# Substitutions in a minibinder against shikimate kinase

The target was shikimate kinase from Actinomycetota, an enzyme in the pathway leading to aromatic amino acids. The site spanned two helical stretches, their neighbouring loops and a strand, mixing charged and hydrophobic side chains.

Target sequence, possibly one domain of the protein: MKMNNSFYLCGFMGVGKTTILNNIKKQTKYRCIDLDENIEHKYGQIENIFEEKGETFFREIEEKEFFANQNKFDLISLGGGVIENDNIFENLLKSHQTIYLSLNFETLWERIKNSNRPLVSNGREVLESRYKNRIKRYEMMEYKISNENVKDTTSKVLEIMETQNV

Starting minibinder: MKSLDEVRAIAARHPGMPLWEKLRIYKRRSRAEAERSGLSEGQFLRLFIDAGEAAYDLFEELEREAAQ

This is the structural model for those sequences.
């Protein structure tokens, strides 16, 4: 049973965190979890939570589930808004094991503009404002990988994980 | 924490360096100062949240100025 600190994937919605997580899950014995999927299994669809209870309520659940799952998995994929929570953000900085997957906003928008995600329905300009506020914190993470090629990104994430697990 | 004058000095010394790399230099120097002053890792990180965001903003502004 692995007892070391978890690695984290962070980045804006649409950057490809789930694809990278799933590739690693398929190719290795690493225990992987997507925090948003875990929340949805426990509490129902995130879009419904936003609609019925509001974003503040969702962020409280998100914080609870982050700390409940911390260090129980080898790789944890995080929702795009997690770094706006100061308690989580400080914890991610302290771990030195957080990997920021990056793409420019234009590419991100093209990927997500037709999705059912709660934050997309308020329009591009609202979402771009969130991106600009979040990118400052993403840029402070220990690792940054531009996700231009999924195979290359998967390899780089594995290299980071293997190096730090020695 | 290093001052925003340090951000300007890093930017001037490293023209063309990506913002992420310049921010890491700022973080490293700020951590070294915090350690010399006796701050714990937790104390440093709490101060760095605001300082790092301010440093990011200034690095971005300086990049825009250099591009004109």
């Amino acid at each position: 049973m692995k007892m070391n600190n978890s690695f984290y994937l962070c980045g804006f919605m649409g950057v490809g965190k789930t694809t990278i997580l799933n590739n690693i899950k398929k190719q290795t014995k690493y225990r992987c979890i997507d925090l948003d999927e875990n929340i949805e299994h426990k509490y129902g669809q995130i879009e419904n939570i936003f609609e019925e209870k509001g974003e503040t309520f969702f962020r409280e659940i998100e914080e609870k589930e982050f700390f409940a799952n911390q260090n129980k998995f080898d790789l944890i994929s995080l929702g795009g808004g997690v770094i706006e929570n100061d308690n989580i953000f400080e914890n991610l900085l302290k771990s030195h094991q957080t990997i920021y997957l990056s793409l420019n906003f234009e590419t991100l928008w093209e990927r997500i503009k037709n999705s059912n995600r709660p934050l997309v329905s308020n329009g591009r300009e609202v979402l771009e404002s969130r991106y600009k506020n979040r990118i400052k914190r993403y840029e402070m993470m220990e690792y940054k990988i531009s996700n231009e090629n999924v195979k290359d990104t998967t390899s780089k994430v594995l290299e980071i994980m293997e190096t730090q697990n020695v | 924490m290093k001052s925003l004058d340090e951000v300007r000095a890093i930017a001037a010394r490293h023209p063309g360096m990506p913002l992420w790399e310049k921010l890491r230099i700022y973080k490293r120097r700020s951590r070294a100062e915090a350690e010399r002053s006796g701050l714990s890792e937790g104390q440093f990180l709490r101060l760095f949240i605001d300082a790092g965001e301010a440093a990011y903003d200034l690095f971005e502004e300086l990049e825009r100025e250099a591009a004109q």

All structures and binding effects here were computed, not measured.

The binder had 68 residues, so every higher residue number below belongs to the target. In the starting model, its second helix placed Trp20, Leu23 and Arg24 along the target's Glu139 to Lys144. Its third helix reached from the target's Phe89, Glu90, Leu93 and Lys94 across to Lys136 and Arg137.

Each mutant was made from, and compared with, the parent sequence, meaning the best design up to that point. Substitutions were carried forward only where stated.

## p.Arg31Asn

The predicted verdict on p.Arg31Asn was an equivalent binder. Arg31, on the binder's second helix, had only grazed the target's His96, and the shorter asparagine made no lasting contact. The binder's Glu53 gained packing against Met140. Arg31 apparently contributed little, though it stayed in the parent sequence.

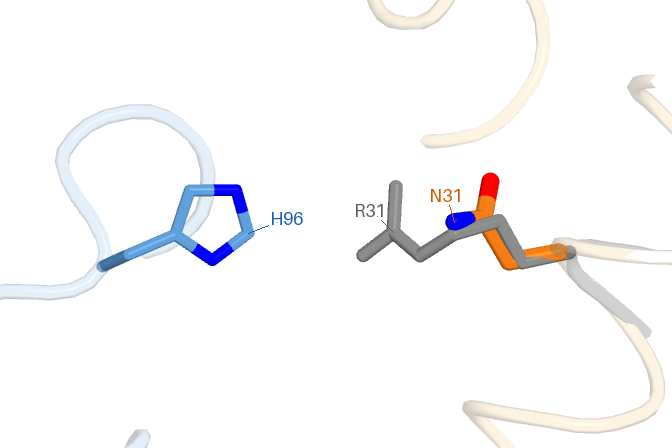
The p.Arg31Asn substitution, with the old side chain in gray, the new one in orange and the target's His96 in blue. Each close-up shows one of several predicted models, with close polar atoms joined by dashes; a bond that most other predictions lack is treated as absent in the text.

## p.Lys27Ile and p.Arg31Asp

Next to the parent sequence, the mutant carrying p.Lys27Ile and p.Arg31Asp was predicted to bind far worse. Lys27 had brushed the target's Leu93 and Met140, and Arg31 its His96, but the mutant could not be placed reliably. Losing positive charge and adding negative charge may have suited this acid-rich site poorly, although neither substitution could be blamed alone.

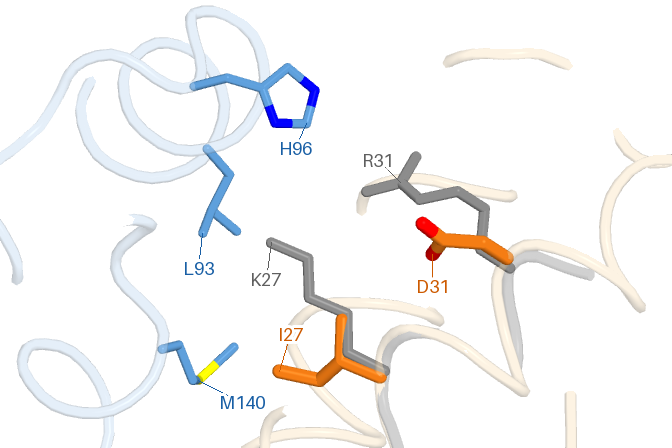
The p.Lys27Ile and p.Arg31Asp mutant laid onto the parent's pose, with target Leu93, His96 and Met140.

## p.Glu53Asp

Under p.Glu53Asp, the interface was expected to become weaker. Glu53, on the binder's third helix, had packed against the target's Lys136 and formed a salt bridge with Arg137. With aspartate, the binding arrangement was uncertain. Aspartate keeps the charge but is a carbon shorter, suggesting that reach mattered.

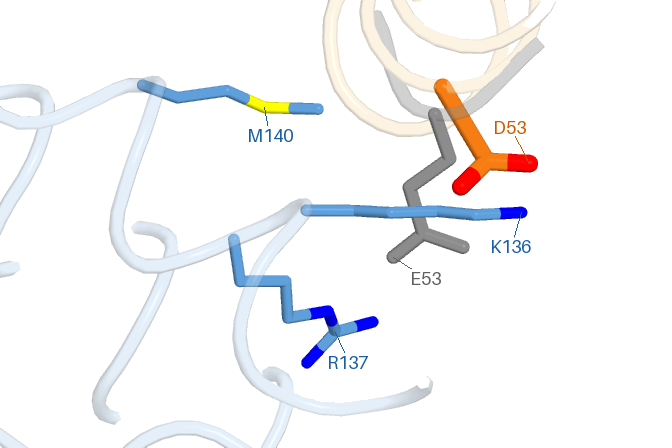
The p.Glu53Asp substitution beside target Lys136, Arg137 and Met140.

## p.Tyr56Leu

Against the parent sequence, p.Tyr56Leu was predicted to leave a much poorer binder. Tyr56, on the third helix, had rested against the target's Lys136 and Glu139, and the mutant yielded no dependable model of the complex. A broad ring can cover the hydrocarbon stems of charged residues, something branched leucine perhaps could not reproduce.

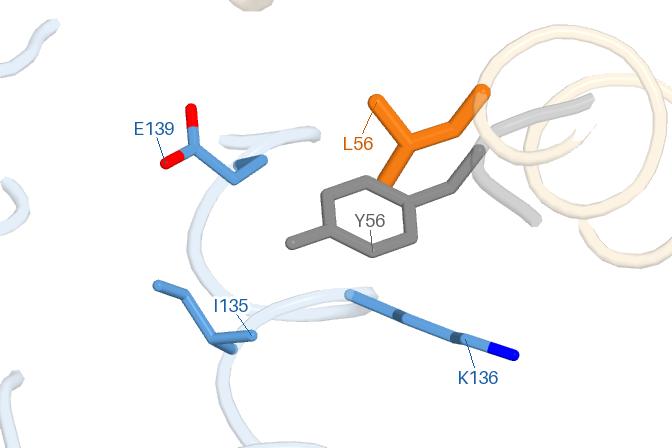
The p.Tyr56Leu substitution beside target Ile135, Lys136 and Glu139.

## p.Trp20Arg

Predicted affinity after p.Trp20Arg stood above that of the parent sequence. Trp20 had hydrogen-bonded to the backbone of the target's Glu139 and packed against Glu139, Tyr143 and Lys144. Arginine kept the Lys144 contact and bonded to the backbone at Glu139, Met141 and Glu142. Its flexible, donor-rich side chain seemingly outweighed the lost packing, including that of the binder's Leu23 against Glu139 and Met140. Arg20 was carried forward.

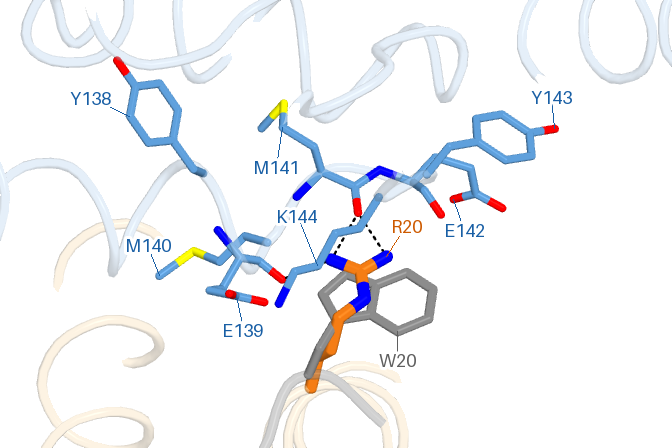
The p.Trp20Arg substitution with target residues Tyr138 through Lys144.

## p.Arg24Gln and p.Phe48Met

For p.Arg24Gln with p.Phe48Met, the computed verdict was a greatly improved binder. Arg24 had hydrogen-bonded to the target backbone at Glu142, whereas glutamine bonded at Glu139 and Met141. On the third helix, Met48 lay against the target's Met140, as phenylalanine had.

The binder's Leu23 also regained its packing, and Lys27 gained a hydrogen bond to the Met140 backbone. The shorter glutamine may have let the second helix settle closer, but the substitutions were not tested separately. Both entered the parent sequence.

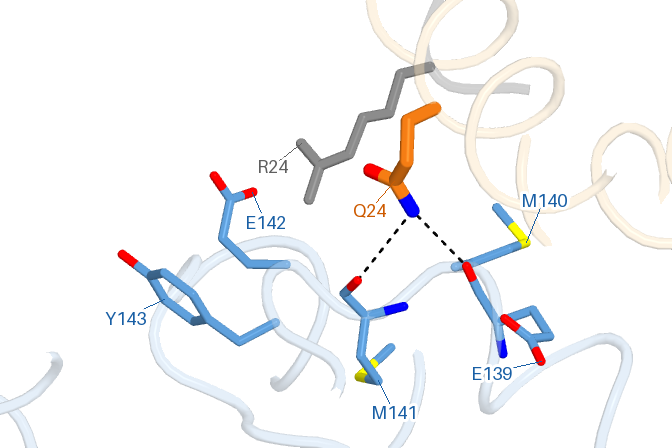
The p.Arg24Gln substitution with target residues Glu139 through Tyr143.

## p.Ile49Thr

Next to the parent sequence, the p.Ile49Thr mutant was modelled to bind about equally well. On the third helix, threonine met the target's Asp86 and Phe89 just as isoleucine had, while the binder's Arg31 gained a hydrogen bond to His96. Isoleucine and threonine both branch near the backbone, which may explain the tolerance. Ile49 stayed.

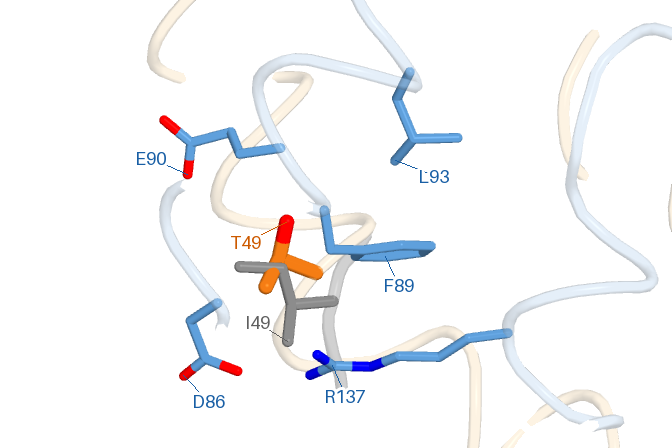
The p.Ile49Thr substitution among target Asp86, Phe89, Glu90, Leu93 and Arg137.

## p.Glu41Gln

Under p.Glu41Gln, the predicted interface became weaker. This third-helix position made only glancing contact with the target's Lys94 before and after, so the contacts did not explain the loss.

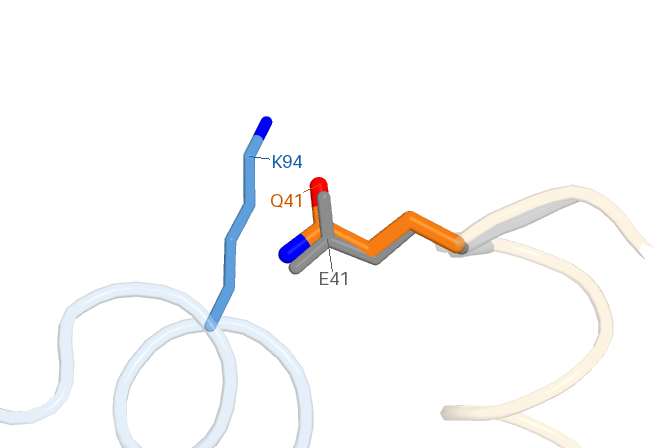
The p.Glu41Gln substitution beside target Lys94.

## p.Arg20Glu

Against the parent sequence, p.Arg20Glu was predicted to leave a far poorer binder. Arg20 by now had a salt bridge with the target's Glu139 alongside its backbone hydrogen bonds. The mutant found no convincing placement. Charged glutamate cannot donate hydrogen bonds to backbone carbonyls, and it was probably repelled by Glu139 and Glu142.

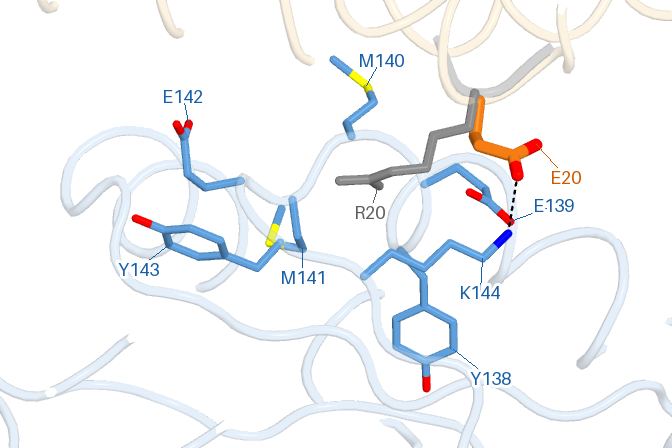
The p.Arg20Glu substitution with target residues Tyr138 through Lys144.

## p.Arg20His

Computed affinity after p.Arg20His stood above that of the parent sequence. Histidine gave up the salt bridge and kept a backbone hydrogen bond only at the target's Met141, but it packed against Tyr143 as well as Glu139 and Lys144. The binder's Glu41 also settled against Lys94. A compact polar ring may have combined tryptophan's packing with a well-placed hydrogen bond. His20 was carried forward.

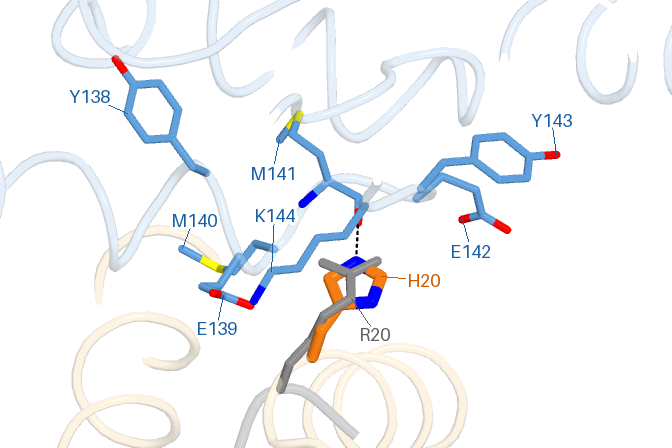
The p.Arg20His substitution with target residues Tyr138 through Lys144.

## p.Leu23Phe and p.Gln24Arg

The predicted verdict on p.Leu23Phe with p.Gln24Arg was a severely impaired binder. Phenylalanine kept leucine's contacts with the target's Glu139 and Met140, while arginine traded glutamine's backbone hydrogen bonds for a salt bridge to Glu142. On the third helix, Ile49 lost its packing with Asp86, and Asp57 with Lys136. The salt bridge may have been a poor exchange, though phenylalanine's bulk could also have contributed.

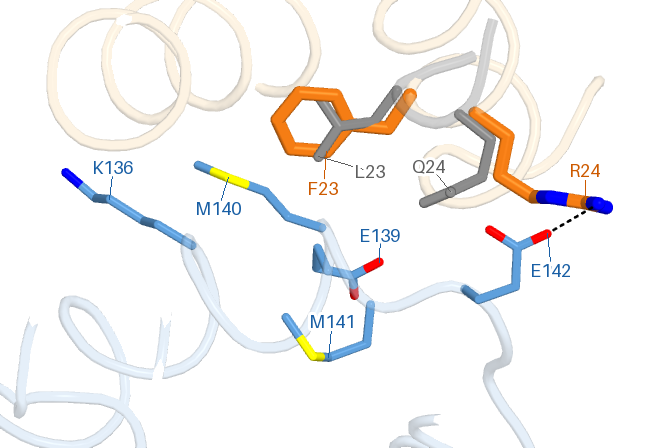
The p.Leu23Phe and p.Gln24Arg substitutions with target Lys136 and Glu139 through Glu142.

## p.Glu41Leu

Next to the parent sequence, the p.Glu41Leu mutant was expected to bind about equally well. Leucine lay against the target's Lys94 as glutamate had. A negative charge therefore seemed dispensable here, making lost charge a doubtful explanation for the earlier glutamine result. Glu41 was retained.

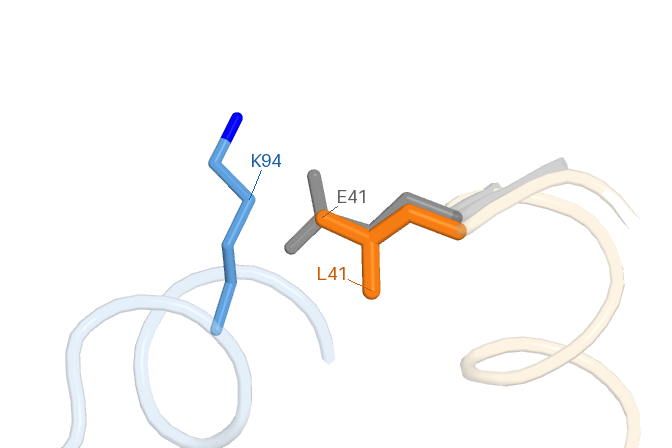
The p.Glu41Leu substitution beside target Lys94.

## p.Leu19Phe and p.Gln24Tyr

Under p.Leu19Phe and p.Gln24Tyr, the modelled interface became much weaker. Position 19, on the second helix, only skimmed the target's Glu139 with either residue. Tyr24 lost glutamine's backbone hydrogen bonds and hardly reached Glu142, and the binder's Leu23 no longer packed against Met140. Losing Gln24 was the likelier cause, though again it had not been changed alone.

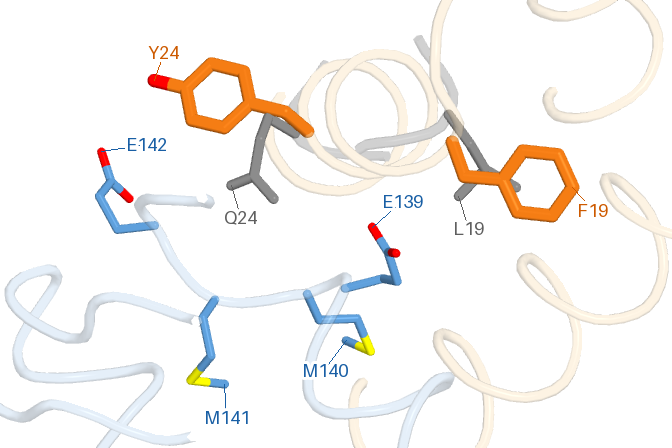
The p.Leu19Phe and p.Gln24Tyr substitutions with target residues Glu139 through Glu142.

## p.Gly52Met

Against the parent sequence, p.Gly52Met was predicted to leave a much poorer binder. Gly52, on the third helix, had scarcely contacted the target's Met140, and methionine packed against it. The binder's His20 also gained a hydrogen bond to the Glu139 backbone, and Lys27 a salt bridge to Glu142.

However, packing disappeared between Lys27 and Met140, Ile49 and Asp86, and Asp57 and Lys136. Glycine's lack of a side chain probably left room for Met140, so filling that space unsettled the surrounding fit.

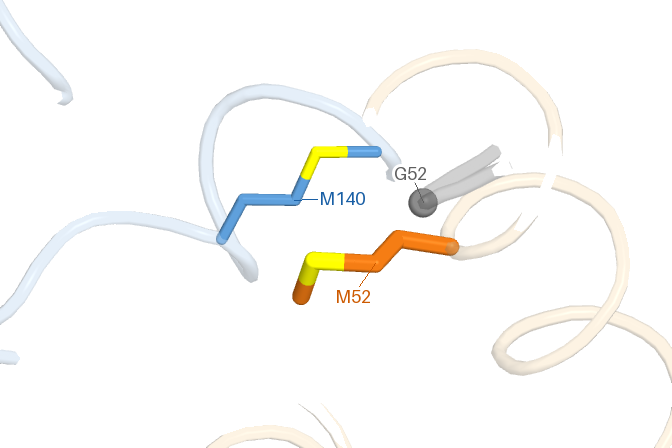
The p.Gly52Met substitution beside target Met140.

## p.Glu41Gly and p.Gly52Tyr

Predicted affinity after p.Glu41Gly and p.Gly52Tyr stood far below that of the parent sequence. Gly41 made no persistent contact, while Tyr52 and Glu53 both packed against the target's Met140. The binder's Leu45, Ile49 and Asp57 lost packing with Lys94, Asp86 and Lys136, respectively. This again suggested crowding at position 52, although glycine at 41 could also have loosened the helix.

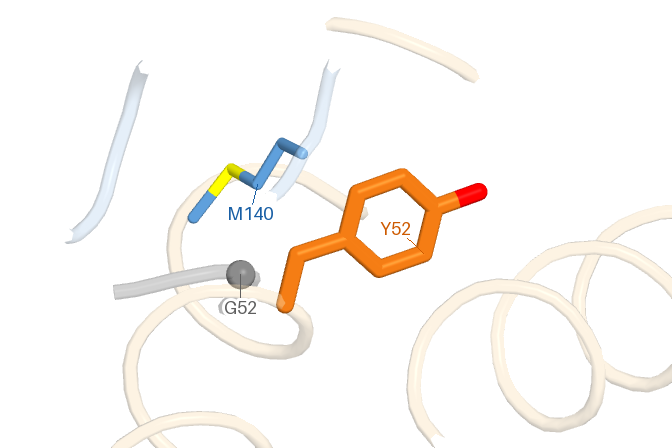
The p.Gly52Tyr substitution beside target Met140.

## p.Tyr56Phe

For p.Tyr56Phe, the computed verdict was an equivalent binder. Phenylalanine preserved the contacts with the target's Ile135, Lys136 and Glu139, though neighbouring Asp57 lost its packing against Lys136. Taken with the leucine mutant, this suggested that the ring mattered more than the hydroxyl. Tyr56 stayed.

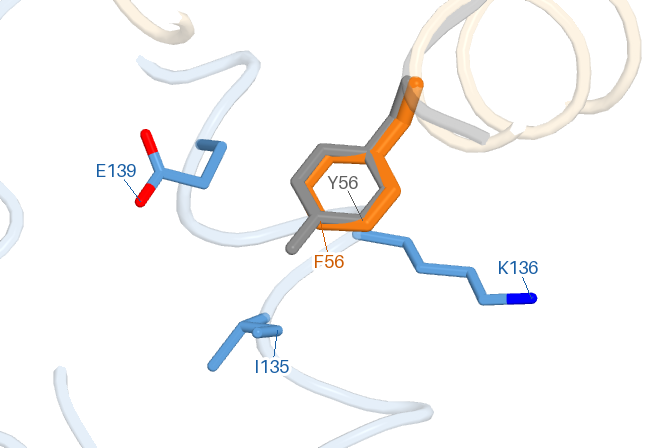
The p.Tyr56Phe substitution beside target Ile135, Lys136 and Glu139.

## p.His20Gln

Next to the parent sequence, the p.His20Gln mutant was predicted to bind worse. Glutamine kept the hydrogen bond to the target's Met141 backbone and added another at Glu142, but lost Tyr143. The binder's Gln24 also lost its bond to Glu139, and Lys27 its packing against Met140. Histidine's ring may have helped seat the whole second helix.

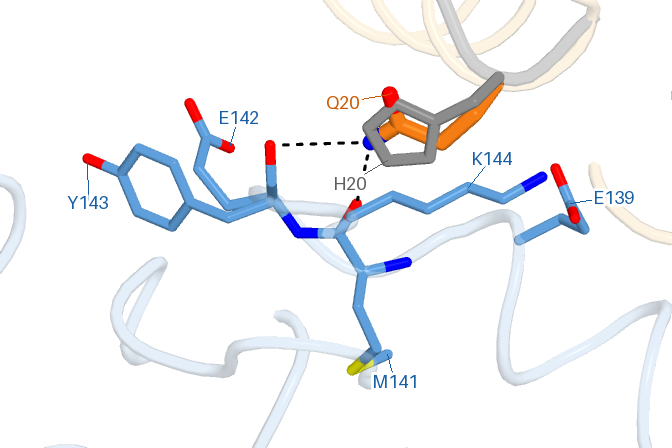
The p.His20Gln substitution with target Glu139 and Met141 through Lys144.

## p.Glu53Leu

Under p.Glu53Leu, the interface was expected to become weaker. Leucine packed against the target's Lys136 and Met140 but could not form glutamate's salt bridge with Arg137. The binder's Lys27, Ile49 and Asp57 also lost packing. Together with the aspartate mutant, this implied that the position needed both charge and length.

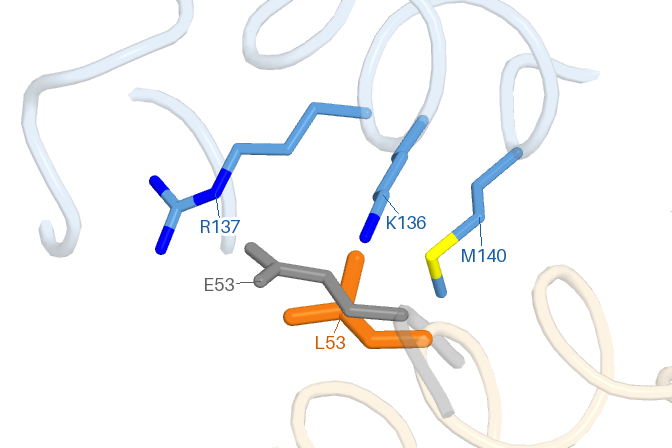
The p.Glu53Leu substitution beside target Lys136, Arg137 and Met140.

## The resulting design

The best design carried p.Trp20His, p.Arg24Gln and p.Phe48Met. It was predicted to bind far better than the starting minibinder, with a confidently modelled interface.

Final sequence: MKSLDEVRAIAARHPGMPLHEKLQIYKRRSRAEAERSGLSEGQFLRLMIDAGEAAYDLFEELEREAAQ

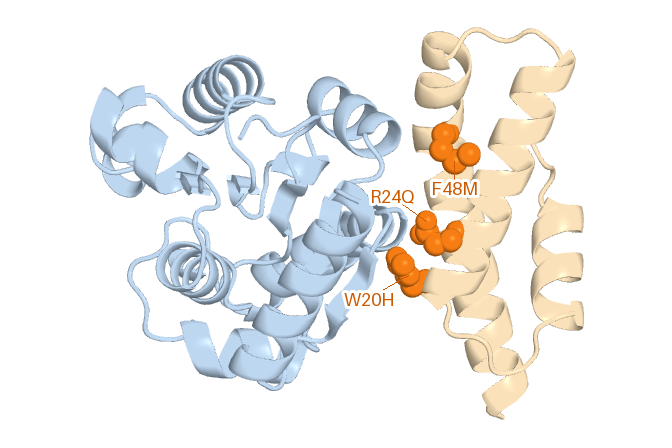
The whole final complex, with the target in pale blue, the binder in pale orange and side chains that differ from the start as orange spheres.

## What this target wants from a binder

On the binder's second helix, the predictions favored side chains that hydrogen-bonded to the target backbone from Glu139 to Met141. Histidine did best at position 20, where it also packed against Tyr143 and Lys144. Gln24 and Lys27 supplied further backbone bonds and Leu23 covered Glu139 and Met140, although the evidence for these residues, as for Met48, came only from paired substitutions.

On the third helix, the predictions favored glycine at 52 beside the target's Met140, glutamate at 53 to reach Arg137, and an aromatic ring at 56. Leu45 and Ile49 packed along the target's Asp86 to Lys94, and Asp57 formed a salt bridge with Lys136. Asparagine at 31, leucine at 41 and threonine at 49 were tolerated.

The models argued against glutamate at 20, glutamine at 20 or 41, large replacements for Gln24, bulk at 52, a shortened or hydrophobic residue at 53, leucine at 56, and the pairing of Ile27 with Asp31. Several mutants gained a contact yet lost predicted affinity, so a new interaction is best judged together with what it displaces.